The target is the endolysin of Enterobacteria phage T3.

Target sequence: AKVQFKPRATTEAIFVHCSATKPSQNVGVREIRQWHKEQGWLDVGYHFIIKRDGTVEAGRDELAVGSHAKGYNHNSIGVCLVGGIDDKGKFDANFTPAQMQSLRSLLVTLLAKYEGSVLRAHHDVAPKACPSFDLKRWWEKNELVTSDRG

Starting binder sequence: MEELIRDALEVFKDFLKLFIKRGHTIKIVPLPSDDPNIDKLNVEIYDKGKNVLIYHFEYNKKTDVVLVEDIAIIEFN

Predicted complex (target, then binder):
């Protein structure tokens, strides 16, 4: 029989996470997939990974139920920024300009593709610092203008 | 059901040594289904008696497709 991940019935949110890795670590989907499989996940839990050089890598099948936000996986997409801690292991928003540009472009695409979905940070639904910055404020400064904006 | 158990075991072959070394217990739980064309199965992972992961499998006999979901169970304050 063909084995595949269960597809999501709806997509109501796009979550932004960080990998909680240091700026010196050159991490991408291959490393995160291995780390997640070592924890028992069948594949990387995020749908997209944004490397420090801004490269956007595909993770788990975009249409599949992910493993990135407990209680929200059945109706959301997970986007992971590589980084989020400093050299001492403390949470730090040290993402590169290339990463932030790629994130903006990806979120514009996903929010348009999944009409009615909302942008959320992992810390909006869990007691964590992830993704280590004020996502809503950042997005408001970078959001496309609507007709109702004064 | 027997085909679903076989497919589930194939999915787990890469994890077997990790679960065993960590002292985890693996429980295979056939589930009831209201649709005679759908078989349902959980593979449940326990750490020290607590269920930490569920792998949910559904086999559709008409399409010959197995759908899988990996579910974290544990919430701790």
């Amino acid at each position: 029989a063909k084995v595949q991940f269960k597809p999501r019935a709806t997509t109501e949110a796009i979550f932004v996470h960080c990998s909680a890795t240091k700026p010196s670590q050159n991490v991408g989907v291959r490393e995160i997939r291995q780390w997640h499989k070592e924890q028992g996940w069948l594949d990387v839990g995020y749908h997209f990974i944004i490397k420090r050089d801004g490269t956007v890598e595909a993770g788990r099948d975009e249409l599949a139920v992910g493993s990135h936000a407990k209680g929200y996986n059945h109706n959301s997409i997970g986007v992971c920024l590589v980084g989020g801690i400093d050299d001492k292991g403390k949470f730090d928003a040290n993402f590169t300009p290339a990463q932030m540009q790629s994130l903006r472009s990806l979120l514009v695409t996903l929010l348009a593709k999944y009409e009615g979905s909302v942008l959320r940070a992992h810390h909006d639904v869990a007691p964590k610092a992830c993704p280590s910055f004020d996502l809503k404020r950042w997005w408001e400064k970078n959001e496309l203008v609507t007709s109702d904006r004064g | 059901m027997e085909e679903l158990i076989r497919d589930a075991l194939e999915v787990f072959k890469d994890f077997l040594k990790l679960f065993i070394k960590r002292g985890h217990t693996i429980k295979i739980v056939p589930l009831p289904s209201d649709d005679p064309n759908i078989d349902k199965l959980n593979v449940e992972i326990y750490d020290k008696g607590k269920n930490v992961l569920i792998y949910h499998f559904e086999y559709n006999k008409k399409t010959d497709v197995v759908l899988v979901e990996d579910i974290a169970i544990i919430e701790f304050n």

Every structure and outcome here is a computed prediction, with nothing measured at the bench.

The first mutant is L18→N + I74→W. On the binder's first helix, L18 rests against target E38, while I74 sits in a loop with no steady partner. Predicted binding is about the same, so the start remains the parent sequence. N18 lets go of target E38 and W74 only grazes target Q39. Neither position seems decisive here, although opposing effects could be cancelling.

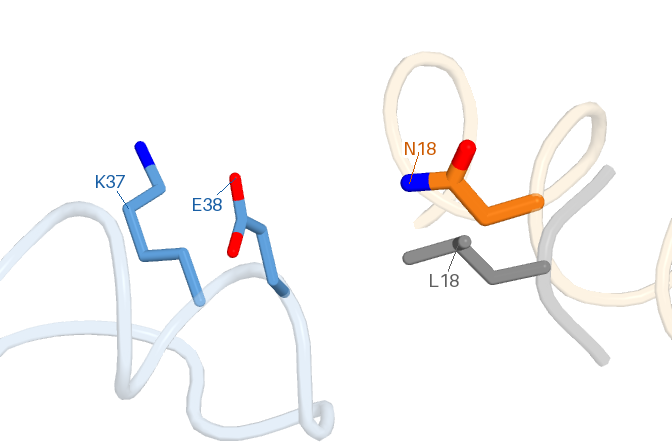
The L18→N edit, with the old side chain in gray, the new one in orange, and target K37 and E38 in blue. These views use one predicted model apiece and draw its polar contacts as dashes; the description keeps to bonds found in a majority of the models.

D7→I changes a residue earlier in that helix, where the aspartate just brushes target A1. This mutant is predicted to bind more tightly and becomes the parent sequence. I7 lies at the fringe of target A1 and V3. A nonpolar side chain probably suits those neighbors better than a carboxylate does, but such light contacts are only a partial explanation.

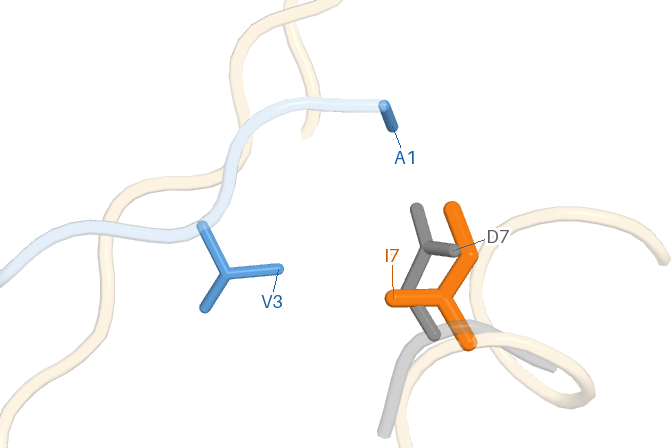
The D7→I edit beside target A1 and V3.

Next is E75→W, in the binder's C-terminal loop, where the glutamate leans on target K70. The prediction hardly moves, and E75 stays. The tryptophan gives up that lysine for a glancing contact with target Q39, so its large ring apparently finds nowhere to bury itself.

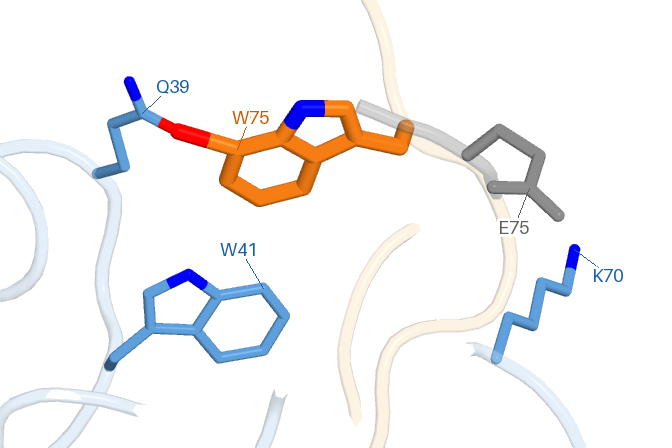
The E75→W edit with target Q39, W41 and K70.

V68→E + D70→L alters the binder's fourth strand. V68 pairs its backbone with target Q4 and K6 and sets its side chain against target F5 and L42. D70 lies against target W41 and L42, forms a salt bridge with target R60, and hydrogen bonds to the target's S67 and L42 backbone. The pair is predicted to bind far more weakly and is dropped. E68 preserves the strand pairing and packing, adding target V3, but L70 retains only target W41. Both the lost polar network and a charge placed among hydrophobic residues could contribute, and this mutant cannot separate them.

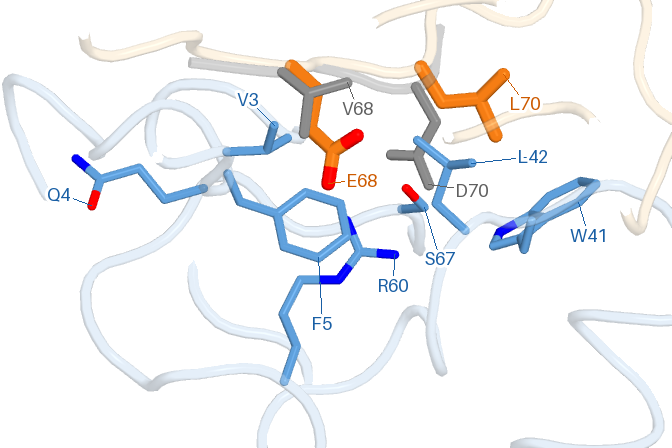
The V68→E + D70→L edits among target V3, Q4, F5, W41, L42, R60 and S67.

Back on the helix, F15→Q + L18→M replaces a phenylalanine that touches target K37 and L42 and the leucine that touches target E38. The result is predicted to bind more tightly, and both edits join D7→I in the parent sequence. Q15 sits against target G40 and hydrogen bonds to the backbone of target W41, while M18 maintains the E38 contact. Elsewhere, binder E75 leaves target K70. An amide may suit the exposed backbone of this target loop better than a ring does, though the gain cannot be assigned to either edit alone.

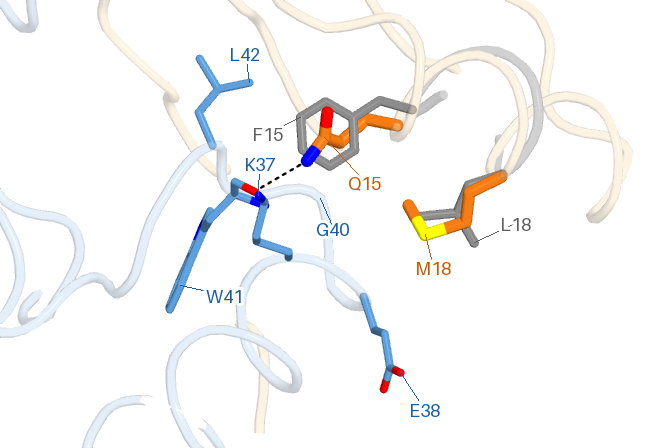
The F15→Q + L18→M edits with target K37, E38, G40, W41 and L42.

E69→Y changes a fourth-strand glutamate that lies along target K6. The mutant is predicted to bind more weakly and is set aside. Y69 keeps that contact and also reaches target V65, so the local packing does not explain the loss. The cost may arise farther away, since binder Q15 loses both its contacts and binder D70 slips off target W41.

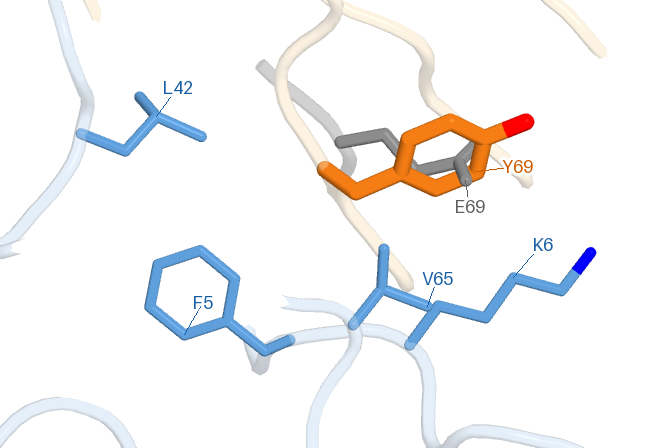
The E69→Y edit near target F5, K6, L42 and V65.

V68→L + D70→L enlarges the valine on target F5 and L42 and replaces the aspartate that links target L42, R60 and S67. Together they are predicted to bind more weakly, and neither is kept. L68 reproduces the valine's contacts, whereas L70 touches only target W41. Binder Y55 also moves its hydrogen bond from the backbone of target G40 to that of L42. The missing aspartate bonds look like the more probable cause, although two residues change at once.

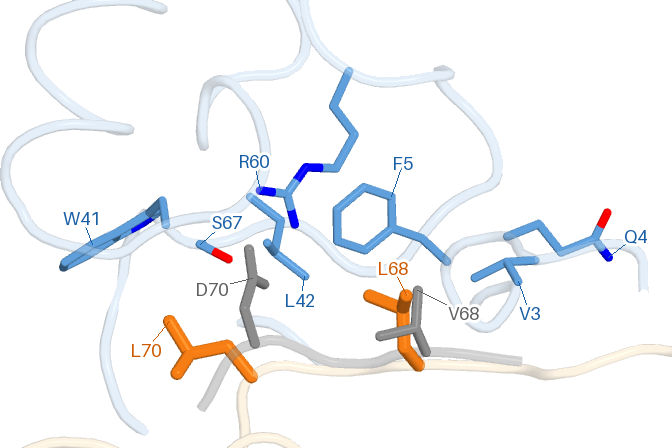
The V68→L + D70→L edits among target V3, Q4, F5, W41, L42, R60 and S67.

Q15→S shortens the helix residue that meets target G40 and bonds to the backbone of target W41. With serine, the design is predicted to bind more weakly, so Q15 stays. S15 has no consistent contact with the target, and a new salt bridge from binder E75 to target K128 does not make up the difference. Polarity alone seems insufficient if the side chain cannot span the gap.

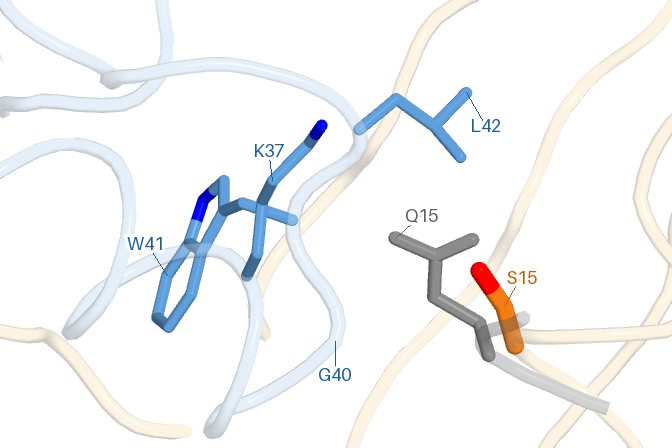
The Q15→S edit with target K37, G40, W41 and L42.

I73→L falls in the C-terminal loop, where the isoleucine's backbone hydrogen bonds to target K70. Predicted binding is essentially unchanged, and the parent sequence stands. L73 makes the same bond, as one would expect of an interaction that uses the main chain.

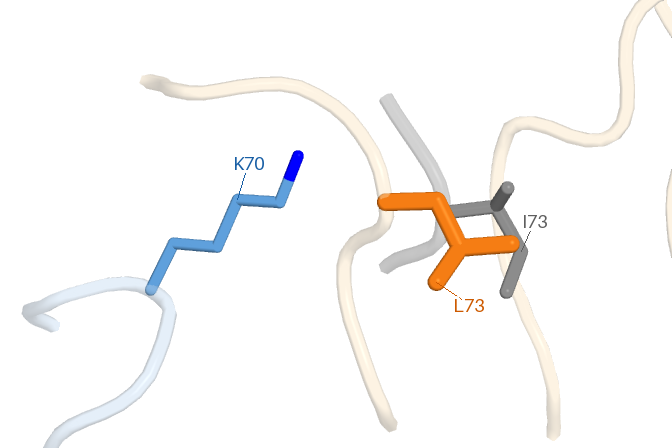
The I73→L edit beside target K70.

I73→V trims a carbon from that same backbone partner of target K70. This too is predicted to bind about as well as the parent sequence, which keeps its isoleucine. The hydrogen bond survives, suggesting that the exact shape of an aliphatic side chain matters little here.

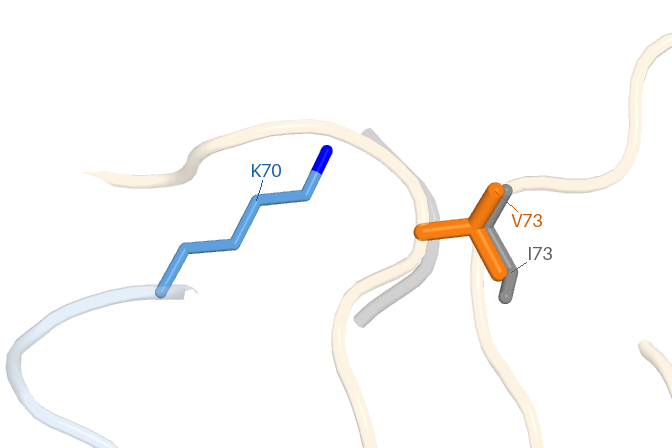
The I73→V edit beside target K70.

D70→L now comes by itself, replacing the aspartate that rests on target W41 and bonds to target L42, R60 and S67. It is predicted to bind far more weakly and is rejected. Only the W41 contact remains, and binder I73 and F76 lose their holds on target K70 and Q39, respectively. Leucine is roughly the shape of aspartate but can neither pair with an arginine nor accept side-chain hydrogen bonds, so the chemistry is probably what counts. This edit alone could account for the losses in both earlier pairs containing it, though the contacts do not clearly explain why the pair with V68→L suffers less.

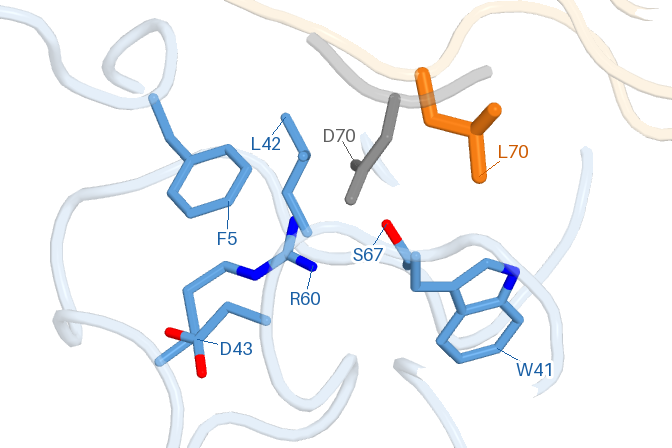
The D70→L edit among target F5, W41, L42, D43, R60 and S67.

D70→Q puts a polar amide in place of the carboxylate held among target L42, R60 and S67. Again the mutant is predicted to bind far more weakly, and D70 stays. Like leucine, Q70 merely lies against target W41. Glutamine can form hydrogen bonds, but it is neutral and one carbon longer, and this site appears to require the charge of aspartate, its geometry, or both.

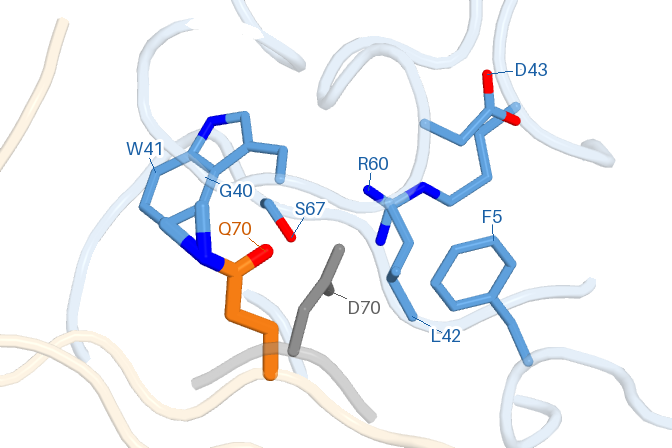
The D70→Q edit with target residues including W41, L42, R60 and S67.

Q15→R + V68→I changes the helix contact with target G40 and W41 along with the strand contact with target F5 and L42. This combination is predicted to bind more weakly and is not carried forward. R15 still bonds to the backbone of target W41 but shifts from G40 to L42. I68 keeps the valine's contacts and adds target V3. Meanwhile binder V11 loses target V3, binder M18 loses target E38, and the backbone of binder D70 loses its bond to target S67. One or both larger side chains may be nudging their neighbors out of place.

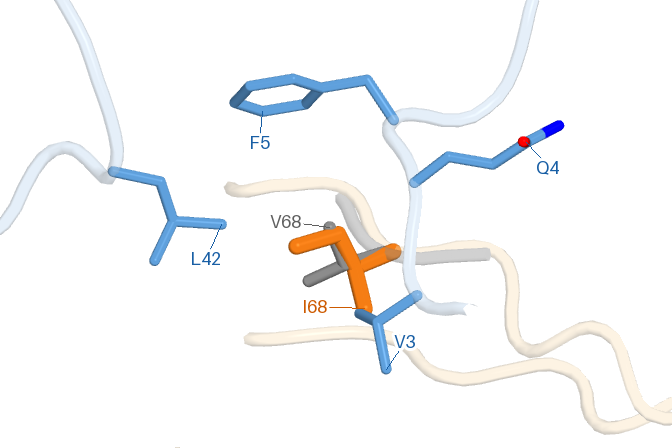
The V68→I edit with target V3, Q4, F5 and L42.

In D70→T + I73→Y, the residues replaced are the aspartate bonded to target L42, R60 and S67 and the isoleucine whose backbone meets target K70. The mutant is predicted to bind far more weakly, leaving the parent sequence as it is. T70 holds on to target W41 alone, and Y73 only skims target K70, without the hydrogen bond. The pattern at position 70 matches leucine and glutamine, making it the likelier source of the loss, but the tyrosine may contribute.

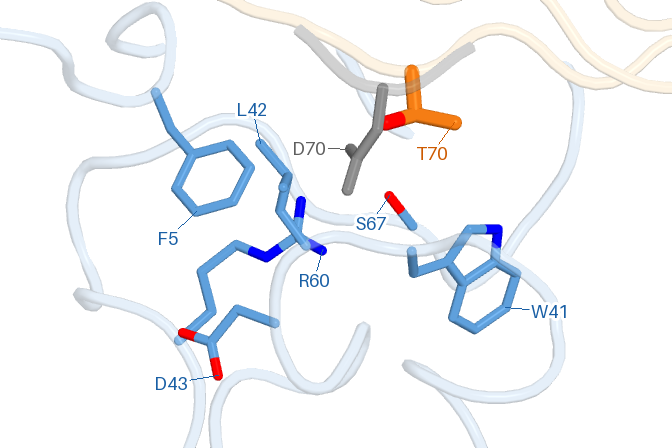
The D70→T edit among target F5, W41, L42, D43, R60 and S67.

L67→W + V68→Y places two aromatics on the fourth strand, where L67 covers target Q4, K6 and P7 and V68 faces target F5 and L42. There is no appreciable change in predicted binding, and neither is adopted. W67 covers the same residues as the leucine. Y68 keeps the backbone pairing and extends its packing to target V3 and Q4, while binder V11 and V65 lose those respective partners. The strand seems to have room for bulk, which redistributes the packing without improving it.

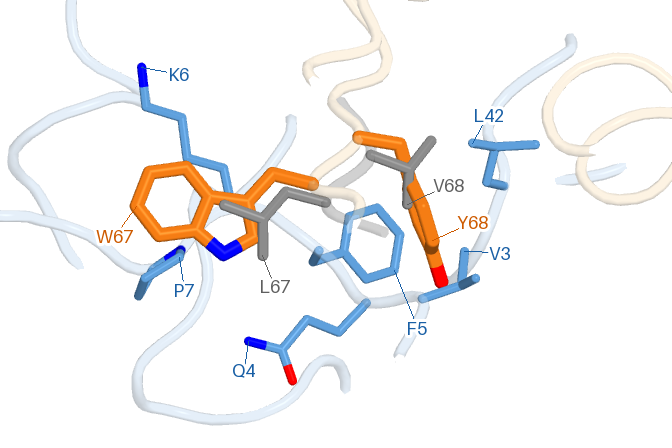
The L67→W + V68→Y edits with target V3, Q4, F5, K6, P7 and L42.

N77→D adds a negative charge at the binder's C terminus, where the asparagine makes faint contact with target Q39. Predicted binding stays level, and N77 is retained. D77 drifts toward target Y46, H68, H122 and K128 without engaging any firmly, so the tail is probably too loosely held for the charge to matter.

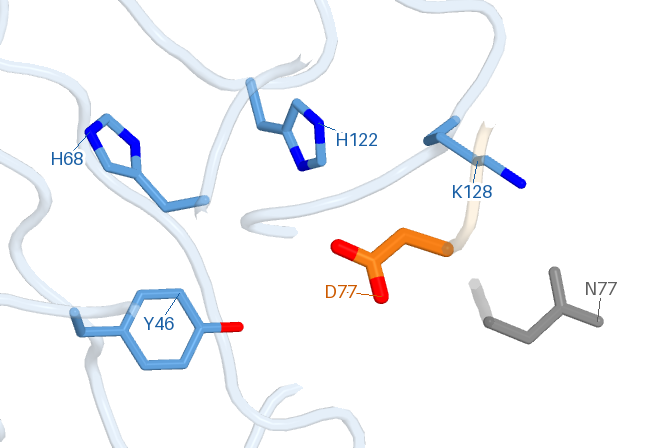
The N77→D edit near target Y46, H68, H122 and K128.

M18→K puts a positive charge on the helix, where the methionine lies against target E38. The lysine version is predicted to bind more weakly, so M18 stays. Despite the opposite charges, no salt bridge forms, and K18 scarcely reaches the glutamate. Lost packing may play a part, but L18→N also gave up this contact with no net penalty, in an earlier background and alongside another edit. The cost may therefore depend on that background or on lysine itself.

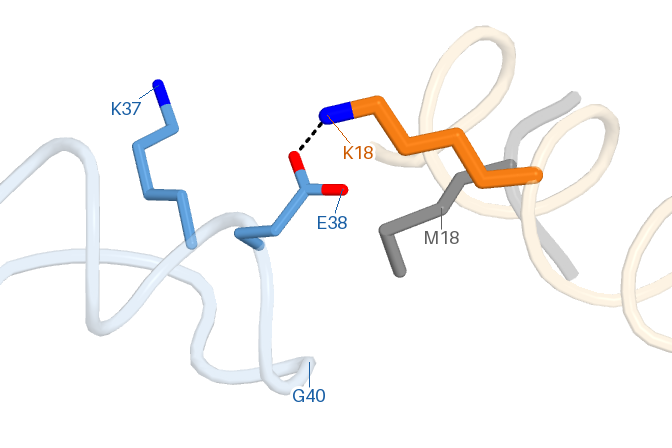
The M18→K edit with target K37, E38 and G40.

Q15→R, on its own, replaces the glutamine that touches target G40 and bonds to the backbone of target W41. It is predicted to bind more weakly and is not kept. R15 contacts only target L42, while binder D70 loses its bonds to target S67 and binder I73 its bond to target K70. Arginine thus fares poorly with or without V68→I, and with or without the W41 hydrogen bond. Its length or charge may disturb the seating of binder D70, which is affected in both mutants.

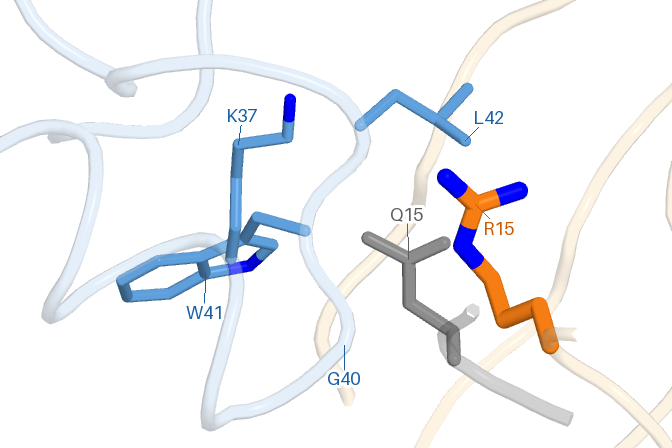
The Q15→R edit with target K37, G40, W41 and L42.

The best design of the series carries D7→I + F15→Q + L18→M. It is predicted to bind far more tightly than the start, and its interface is modelled with confidence.

Final binder sequence: MEELIRIALEVFKDQLKMFIKRGHTIKIVPLPSDDPNIDKLNVEIYDKGKNVLIYHFEYNKKTDVVLVEDIAIIEFN

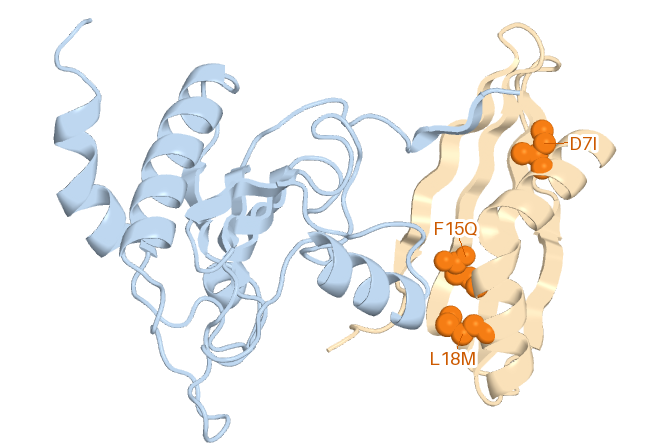
The whole final complex, with the target in pale blue, the binder in pale orange, and the side chains that differ from the start as orange spheres.

What the predictions favor against this target is a binder strand paired with its N-terminal segment, with an aspartate anchoring the far end. Binder D64, V66 and V68 supply backbone hydrogen bonds to target K2, Q4 and K6. Hydrophobic side chains at binder positions 66 to 68 cover target V3, F5, P7 and L42, and aromatics at 67 and 68 are tolerated together without benefit. Binder D70 is the clearest requirement, tying together target R60, S67 and the L42 backbone. Every mutant that replaces it, whether with leucine, glutamine or threonine, is predicted to bind more weakly, usually by a wide margin. Next door, at binder position 69, glutamate is preferred to tyrosine.

On the binder's helix, the predictions favor nonpolar isoleucine over aspartate at 7, and the combination of a glutamine at 15 that reaches the backbone of target W41 with a methionine at 18 against target E38. Binder V11, F19, R22, L53 and Y55 also line the interface, though no mutant tests them. A short serine or a long, charged arginine at 15 is best avoided, as is lysine at 18. The binder's C-terminal loop appears more permissive, since none of the single edits there appreciably changes predicted binding.